The target is a DUF6630 family protein from Riemerella anatipestifer.

Target sequence: MHNGLTFNSDWKVDYDDLSQFISEEIQQEFTIKDKEMWQIAEKIEKESDFTMLNIDTQMDSYSLFICEKSEKERILEIARKLDFPIEAHF

Starting nanobody, numbered sequentially rather than by an antibody scheme: QVQLVESGGGLVRTGGSLRLSCAASGSNADIIYAKWYRQAPGLQREWIATIRSSGRTDYASSVEGRFTGSRENEETVYLYLNNLEPEDTAVYYCEVFILSTLRFYWGQGTQVTVSS

A model of the two together, with the target as the first chain:
Amino acid sequence: MHNGLTFNSDWKVDYDDLSQFISEEIQQEFTIKDKEMWQIAEKIEKESDFTMLNIDTQMDSYSLFICEKSEKERILEIARKLDFPIEAHF
Amino acid sequence: QVQLVESGGGLVRTGGSLRLSCAASGSNADIIYAKWYRQAPGLQREWIATIRSSGRTDYASSVEGRFTGSRENEETVYLYLNNLEPEDTAVYYCEVFILSTLRFYWGQGTQVTVSS
């Protein structure tokens, strides 16, 4: 069970934990089929009203969060303006 | 600087109601997502509700039907606690994602105590 708005992991991701995080955030069962993060994010977008973004920690690690697709462009635009490292394809 | 303040807790009898408030202060605060959690002494923190920018709200099964989350505006969200039971006694926290800073913030918590 996660305790917060982000999923944080080093490069050795526990995909069962990630799948649970995603399922809880989108409130529907989500199964990870392909273990590439961009494929996981793409599947989230295809199967729900949500997307997954990464905050680049500048380390071999992930800080992932789920937001509604309708907010994605606003978040990315503000990230560019603030030079804040949010990634949509990672 | 953004600060997040939970309020509205207190002492209430079984069956009573409270309204908790989670308010962001600071220039251009804009809550995109809010989650409510609670933590009783000696127990792990428990997620109880998520309030999204769209107004969509999701609940843990332990509180569904009794608690209602709502958004007042970009800076404030509420959690309405109804039909309270002694087992709801805890410190209640909110965690928010603020659009203008792209940061996640936690409040200091507000105590809810339900007497039998």

All structures and binding effects described here are computed predictions, not experimental measurements.

## Candidate 1: position 32

The change is I to R at position 32, in CDR1 of the binder, where the isoleucine rests against E71 on a target helix. Predicted affinity falls, and the starting sequence remains the parent. No reliable pose emerges for the variant. Arginine might seem a natural partner for a glutamate, but the same helix carries R74, and a long cationic side chain may be unwelcome so near it.

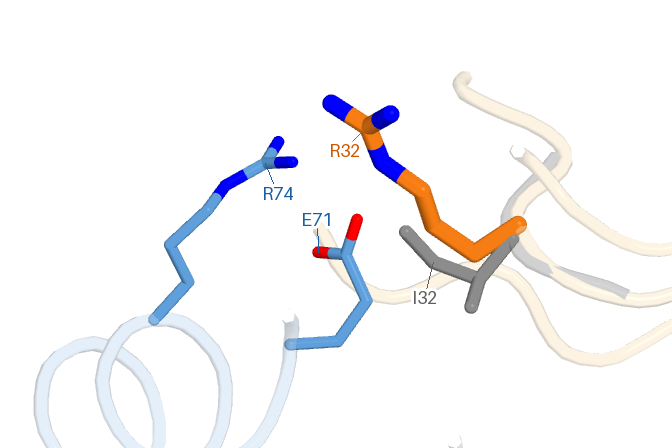
I to R at position 32, overlaid on the parent's pose near E71 and R74, with the old side chain gray, the new one orange and target residues blue. These views use one predicted model apiece and draw its polar contacts as dashes; the text follows the consensus of the predictions, so the two can differ.

## Candidate 2: position 53

S53 in CDR2 hydrogen-bonds to the target's E68 and E71, and here it goes from S to P. The candidate is inferior by the score, and its placement on the target is uncertain. Proline has neither a hydroxyl nor a backbone NH to offer these carboxylates, and it restricts the loop's geometry. Either could account for the loss.

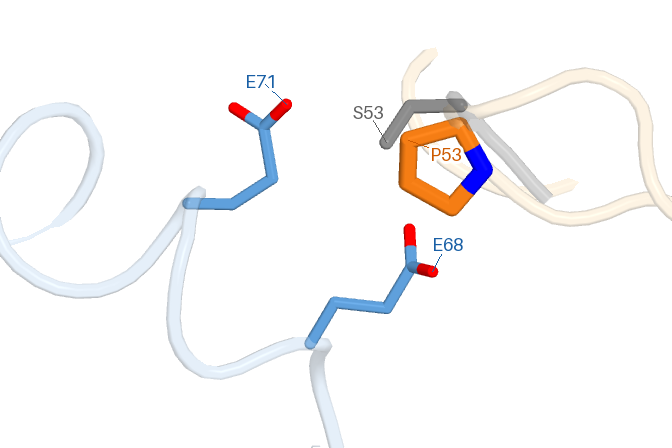
S to P at position 53, overlaid on the parent's pose beside target E68 and E71.

## Candidate 3: position 33

Next comes Y to W at position 33, a CDR1 residue whose ring lies against L5 and C67 of the target. This is predicted to impair binding, so the tyrosine stays. The model cannot place the variant with confidence, but the larger indole plausibly fits poorly between the target's N-terminal loop and the strand carrying C67.

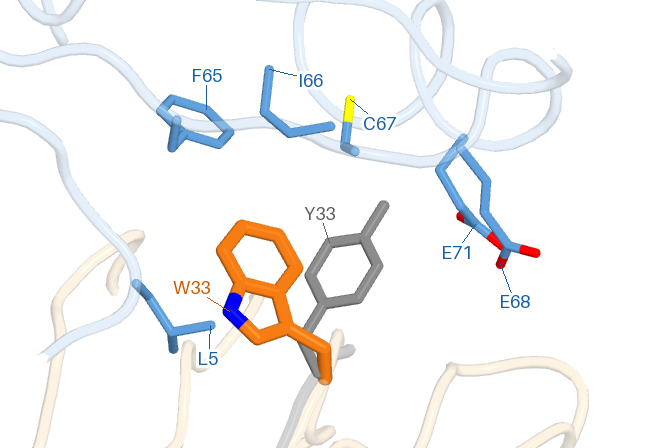
Y to W at position 33, overlaid on the parent's pose among target L5, F65, I66, C67, E68 and E71.

## Candidate 4: position 33

The same tyrosine, in contact with target L5 and C67, now undergoes a smaller change, Y to F. Predicted affinity falls, with no dependable pose to inspect. Because phenylalanine keeps the ring and removes only the hydroxyl, the likely lesson is that this polar group matters, although the parent's packing contacts alone do not show why.

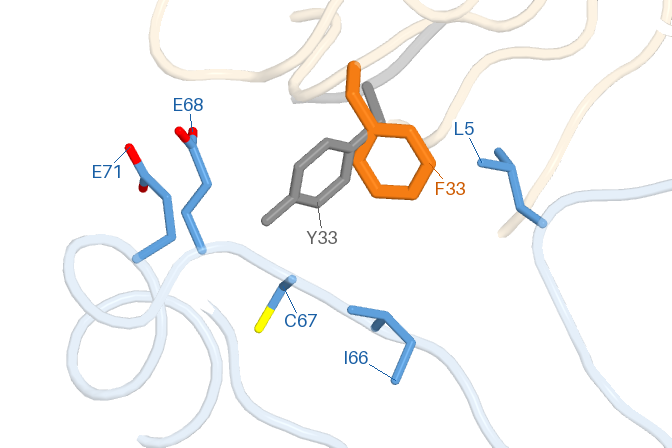
Y to F at position 33, overlaid on the parent's pose near target L5, I66, C67, E68 and E71.

## Candidate 5: positions 52 and 100

Two changes come together: R to K at position 52 in CDR2, and S to G at position 100 in CDR3. The arginine lies against target F50 and E68 and hydrogen-bonds to the backbone of E25, while the serine only grazes target L82.

By the score the pair is inferior, and the binding mode is unresolved. Lysine preserves the charge but lacks the flat guanidinium face that can cover an aromatic ring, and glycine may loosen CDR3. The two effects cannot be separated.

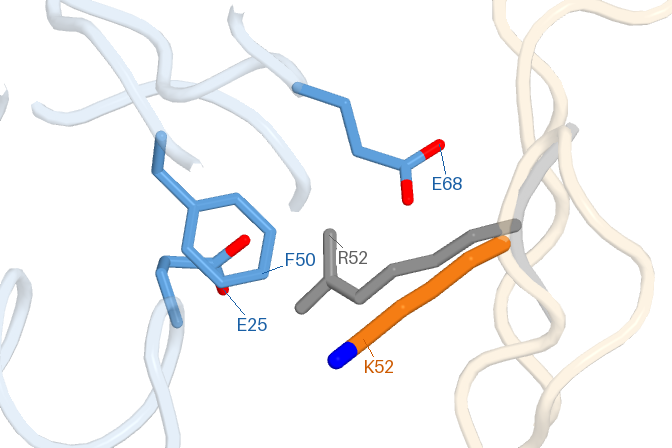
R to K at position 52, overlaid on the parent's pose with target E25, F50 and E68.

## Candidate 6: position 97

In CDR3, F97 meets F65 on a target strand. Changing F to L at position 97 is predicted to impair binding, and the parent sequence is kept. There is no trustworthy pose, but leucine, although hydrophobic, probably cannot reproduce the reach and broad surface of one ring meeting another.

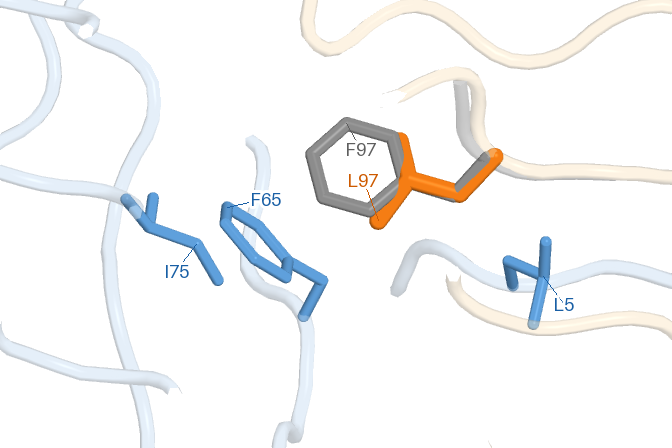
F to L at position 97, overlaid on the parent's pose near target L5, F65 and I75.

## Candidate 7: position 102

This candidate changes L to V at position 102 in CDR3. The leucine sits in a hydrophobic patch formed by the target's helical I78, A79 and L82 and the loop residues F84 and I86.

Predicted affinity rises, and the variant becomes the parent sequence. Valine gives up L82 but keeps the other partners. A shorter, beta-branched side chain may settle into the patch with less strain, though the contacts themselves do not explain the gain.

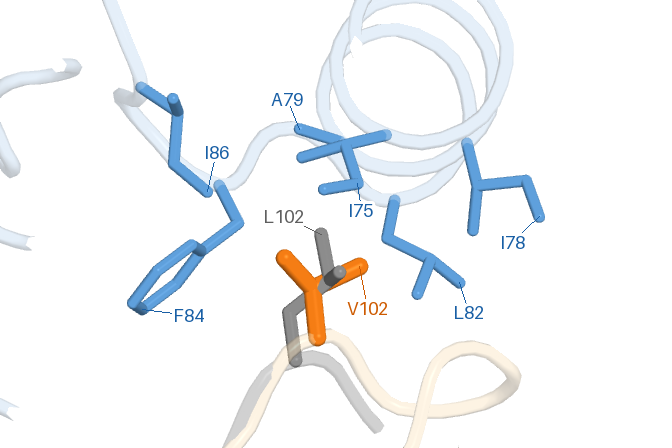
L to V at position 102, with target I75, I78, A79, L82, F84 and I86.

## Candidate 8: positions 97 and 104

Both CDR3 phenylalanines are replaced, F to L at position 97 and F to V at position 104. In the current parent, F97 touches target F65 and I75, and F104 touches L5, T6 and F65.

The combination is inferior by the score and yields no convincing pose. Shrinking both residues may leave the area around target F65 underfilled. The change at 97 was already unfavorable alone, so this says little about valine at 104.

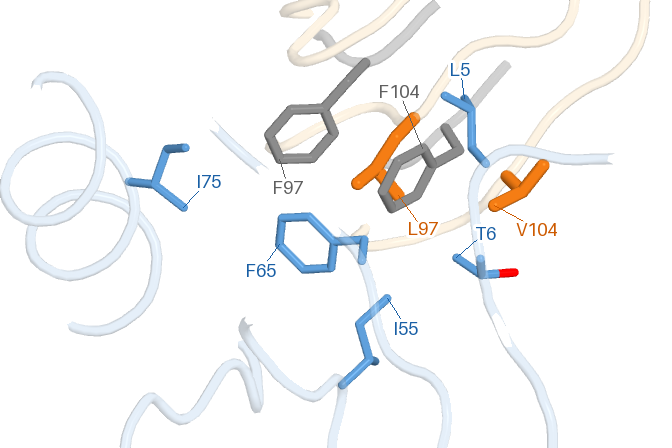
F to L at position 97 and F to V at position 104, with target L5, T6, I55, F65 and I75.

## Candidate 9: positions 52 and 58

Here CDR2 takes R to A at position 52 and D to T at position 58. The arginine contacts target F50, E68 and the backbone of E25, and the aspartate lies against target Q27.

Predicted affinity falls sharply, and the model finds no secure placement. Alanine removes nearly all the side chain that covered F50 and E68, which is a plausible cause, but the threonine may contribute too.

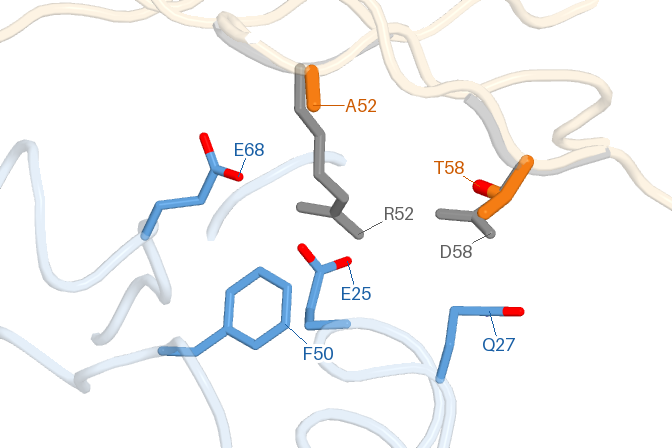
R to A at position 52 and D to T at position 58, overlaid on the parent's pose with target E25, Q27, F50 and E68.

## Candidate 10: positions 103 and 104

Neighbors in CDR3 change together, R to K at position 103 and F to M at position 104. R103 leans on the target's F84, and F104 on its L5, T6 and F65.

These changes are predicted to impair binding severely, and the pose is uncertain. Both put a slender, flexible end in place of a planar group, which may make the packing less well defined. Neither can be blamed individually.

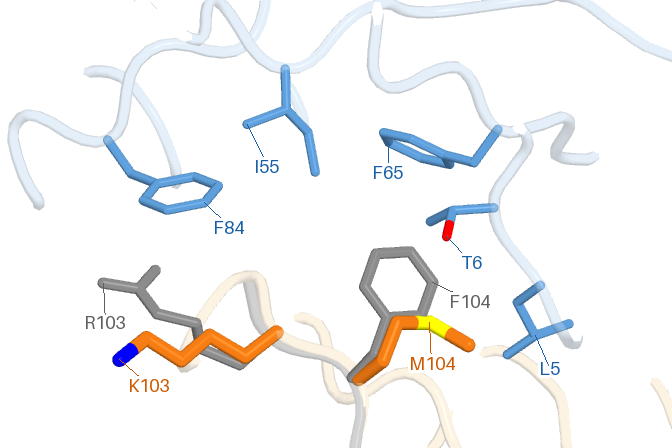
R to K at position 103 and F to M at position 104, overlaid on the parent's pose with target L5, T6, I55, F65 and F84.

## Candidate 11: position 56

R56 of CDR2 lies against the target's F50, and the change is R to L. The result is inferior by the score, so arginine is retained. Without a reliable pose the reason is tentative: leucine could suit a phenyl ring, but it lacks arginine's length, hydrogen-bond donors and capacity for a cation–π interaction.

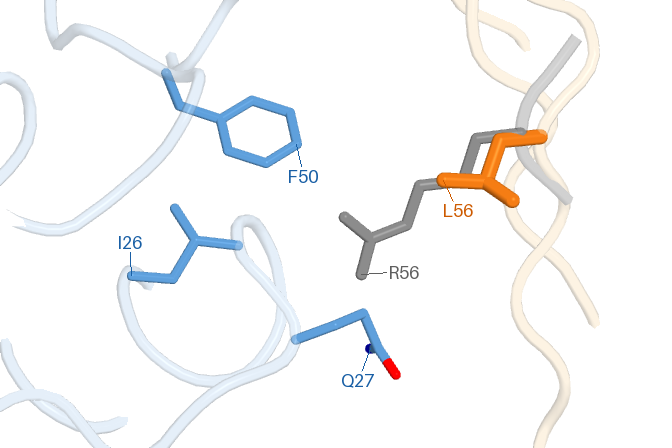
R to L at position 56, with target I26, Q27 and F50.

## Candidate 12: position 52

The change is R to W at position 52, replacing the arginine that touches target F50 and E68 and hydrogen-bonds to the backbone of E25. Predicted affinity rises substantially, and tryptophan joins V102 in the parent sequence.

W52 keeps the contacts with F50 and E68 but not the hydrogen bond. Elsewhere, binder Y37 gains packing against target G4, and binder S53 against target E71. Binder Y33 loses its contact with target L5 and a hydrogen bond that it made in the parent to the backbone of target I66. The site appears to value a broad, flat surface more than a positive charge, which also fits the poorer candidates containing lysine or alanine here.

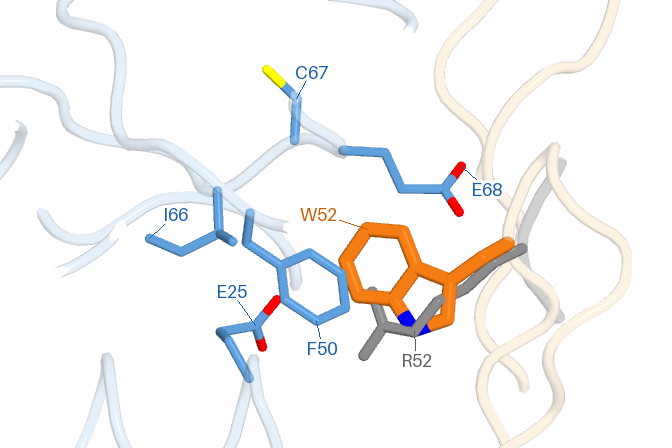
R to W at position 52, with target E25, F50, I66, C67 and E68.

## Candidate 13: position 104

Position 104 now changes alone, from F to L, removing the ring that contacts target L5, T6 and F65. By the score this candidate is markedly inferior, and it is set aside.

The leucine touches target G4 and L5 but no longer T6 or F65. Binder Y33 regains target L5 and binder W47 picks up Q27. However, binder E95 loses its hydrogen bond to the L5 backbone, Y37 its packing against G4, and V102 its contact with I86. Leucine's shape seems to disturb how the binder holds the target's N-terminal loop.

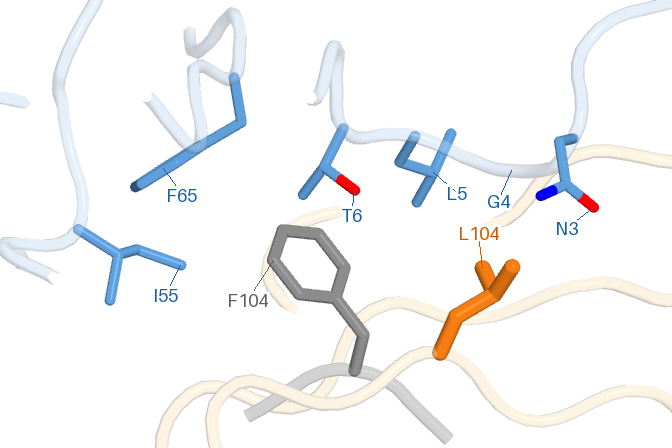
F to L at position 104, with target N3, G4, L5, T6, I55 and F65.

## Candidate 14: positions 32 and 104

This candidate combines I to L at position 32 with F to I at position 104. In the current parent, I32 touches target I75, while F104 meets L5, T6 and F65. Together the changes are predicted to improve binding, and both are carried forward.

L32 spans E71 and I75 on the target helix, and I104 touches only L5. Binder Y33 gains a hydrogen bond to target E68 and binder W106 reaches target G4, while binder S53 loses its packing against E71. Better coverage of the helix may help, as may a beta-branched residue that steadies CDR3, but neither change is tested alone. The combination does show that a ring at 104 is dispensable in this setting.

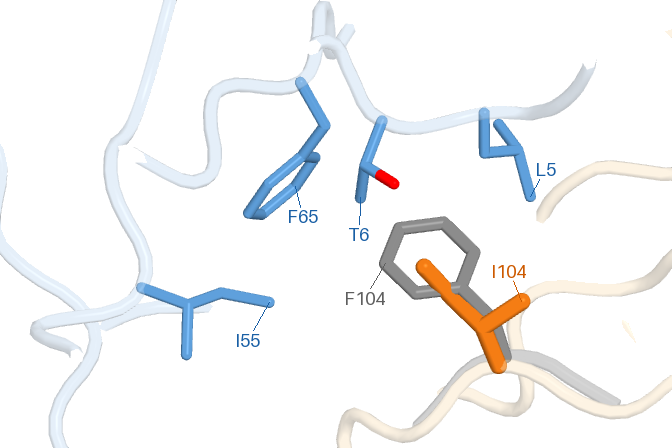
F to I at position 104, with target L5, T6, I55 and F65.

## Candidate 15: position 33

The change is Y to E at position 33. The binder's tyrosine now lies against target C67 and E68 and hydrogen-bonds to both the backbone and side chain of E68. Predicted affinity falls steeply, leaving the parent unchanged.

The glutamate touches target L5 and comes close to the like charge of target E25. The pose shifts, and the binder loses the contacts of Y37 with G4 and F97 with I75, along with a hydrogen bond from R56 to the I26 backbone. Repulsion probably compounds the loss of the ring. With tryptophan and phenylalanine also unfavorable, the site seems to need tyrosine's particular size and hydroxyl.

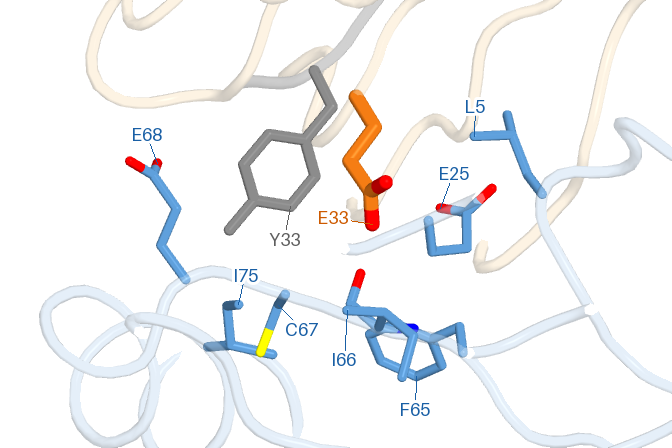
Y to E at position 33, with target L5, E25, F65, I66, C67, E68 and I75.

## Candidate 16: position 104

Changing I to V at position 104 trims one carbon from a side chain that contacts target L5. This is predicted to impair binding greatly, so isoleucine stays.

Valine still touches L5, and the main differences appear at binder Y33. It gives up target C67 and both hydrogen bonds to E68, instead contacting L5 and bonding to the I66 backbone. Binder S53 also regains packing against target E71. The local contacts do not explain so large a loss, though a small packing difference may propagate across the interface. Beta-branching alone is evidently insufficient.

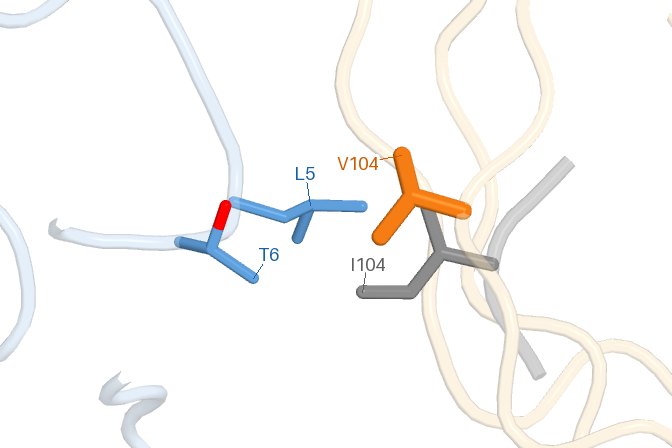
I to V at position 104, with target L5 and T6.

## What the target favors

The best design is candidate 14, with L32, W52, V102 and I104. It is far superior to the starting sequence by the score, and its interface is predicted with confidence.

Final sequence: QVQLVESGGGLVRTGGSLRLSCAASGSNADILYAKWYRQAPGLQREWIATIWSSGRTDYASSVEGRFTGSRENEETVYLYLNNLEPEDTAVYYCEVFILSTVRIYWGQGTQVTVSS

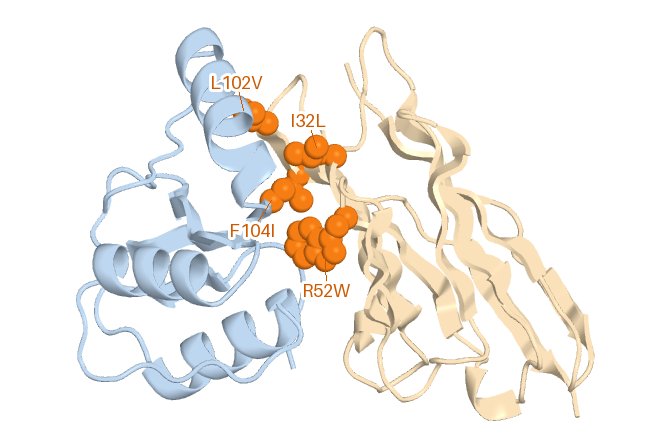
The whole final complex, with the target pale blue, the binder pale orange and the side chains that differ from the start as orange spheres.

The predictions favor a broad aromatic at binder position 52, against target F50 and E68, with arginine at 56 also covering F50. The target's E68 and E71 call for hydrogen-bond donors, supplied by binder Y33, S53 and S54. The target's hydrophobic surface favors phenylalanine at binder position 97 against F65 and I75, and compact valine at 102 against I78, A79, F84 and I86. Isoleucine at 104, beside target L5, is favored in combination with leucine at 32 on the helix.

Other modelled contacts persist but are not tested by substitution: binder K35 pairs with target E25, Y37 and E95 hold the backbone of target G4 and L5, and L99 lies along the target helix.

The predictions argue against arginine at binder position 32, proline at 53, leucine at 56 or 97, and replacing Y33, especially with an acid near target E25. At 104, similar hydrophobic residues are not interchangeable, and leucine or valine introduced alone brings a large predicted loss.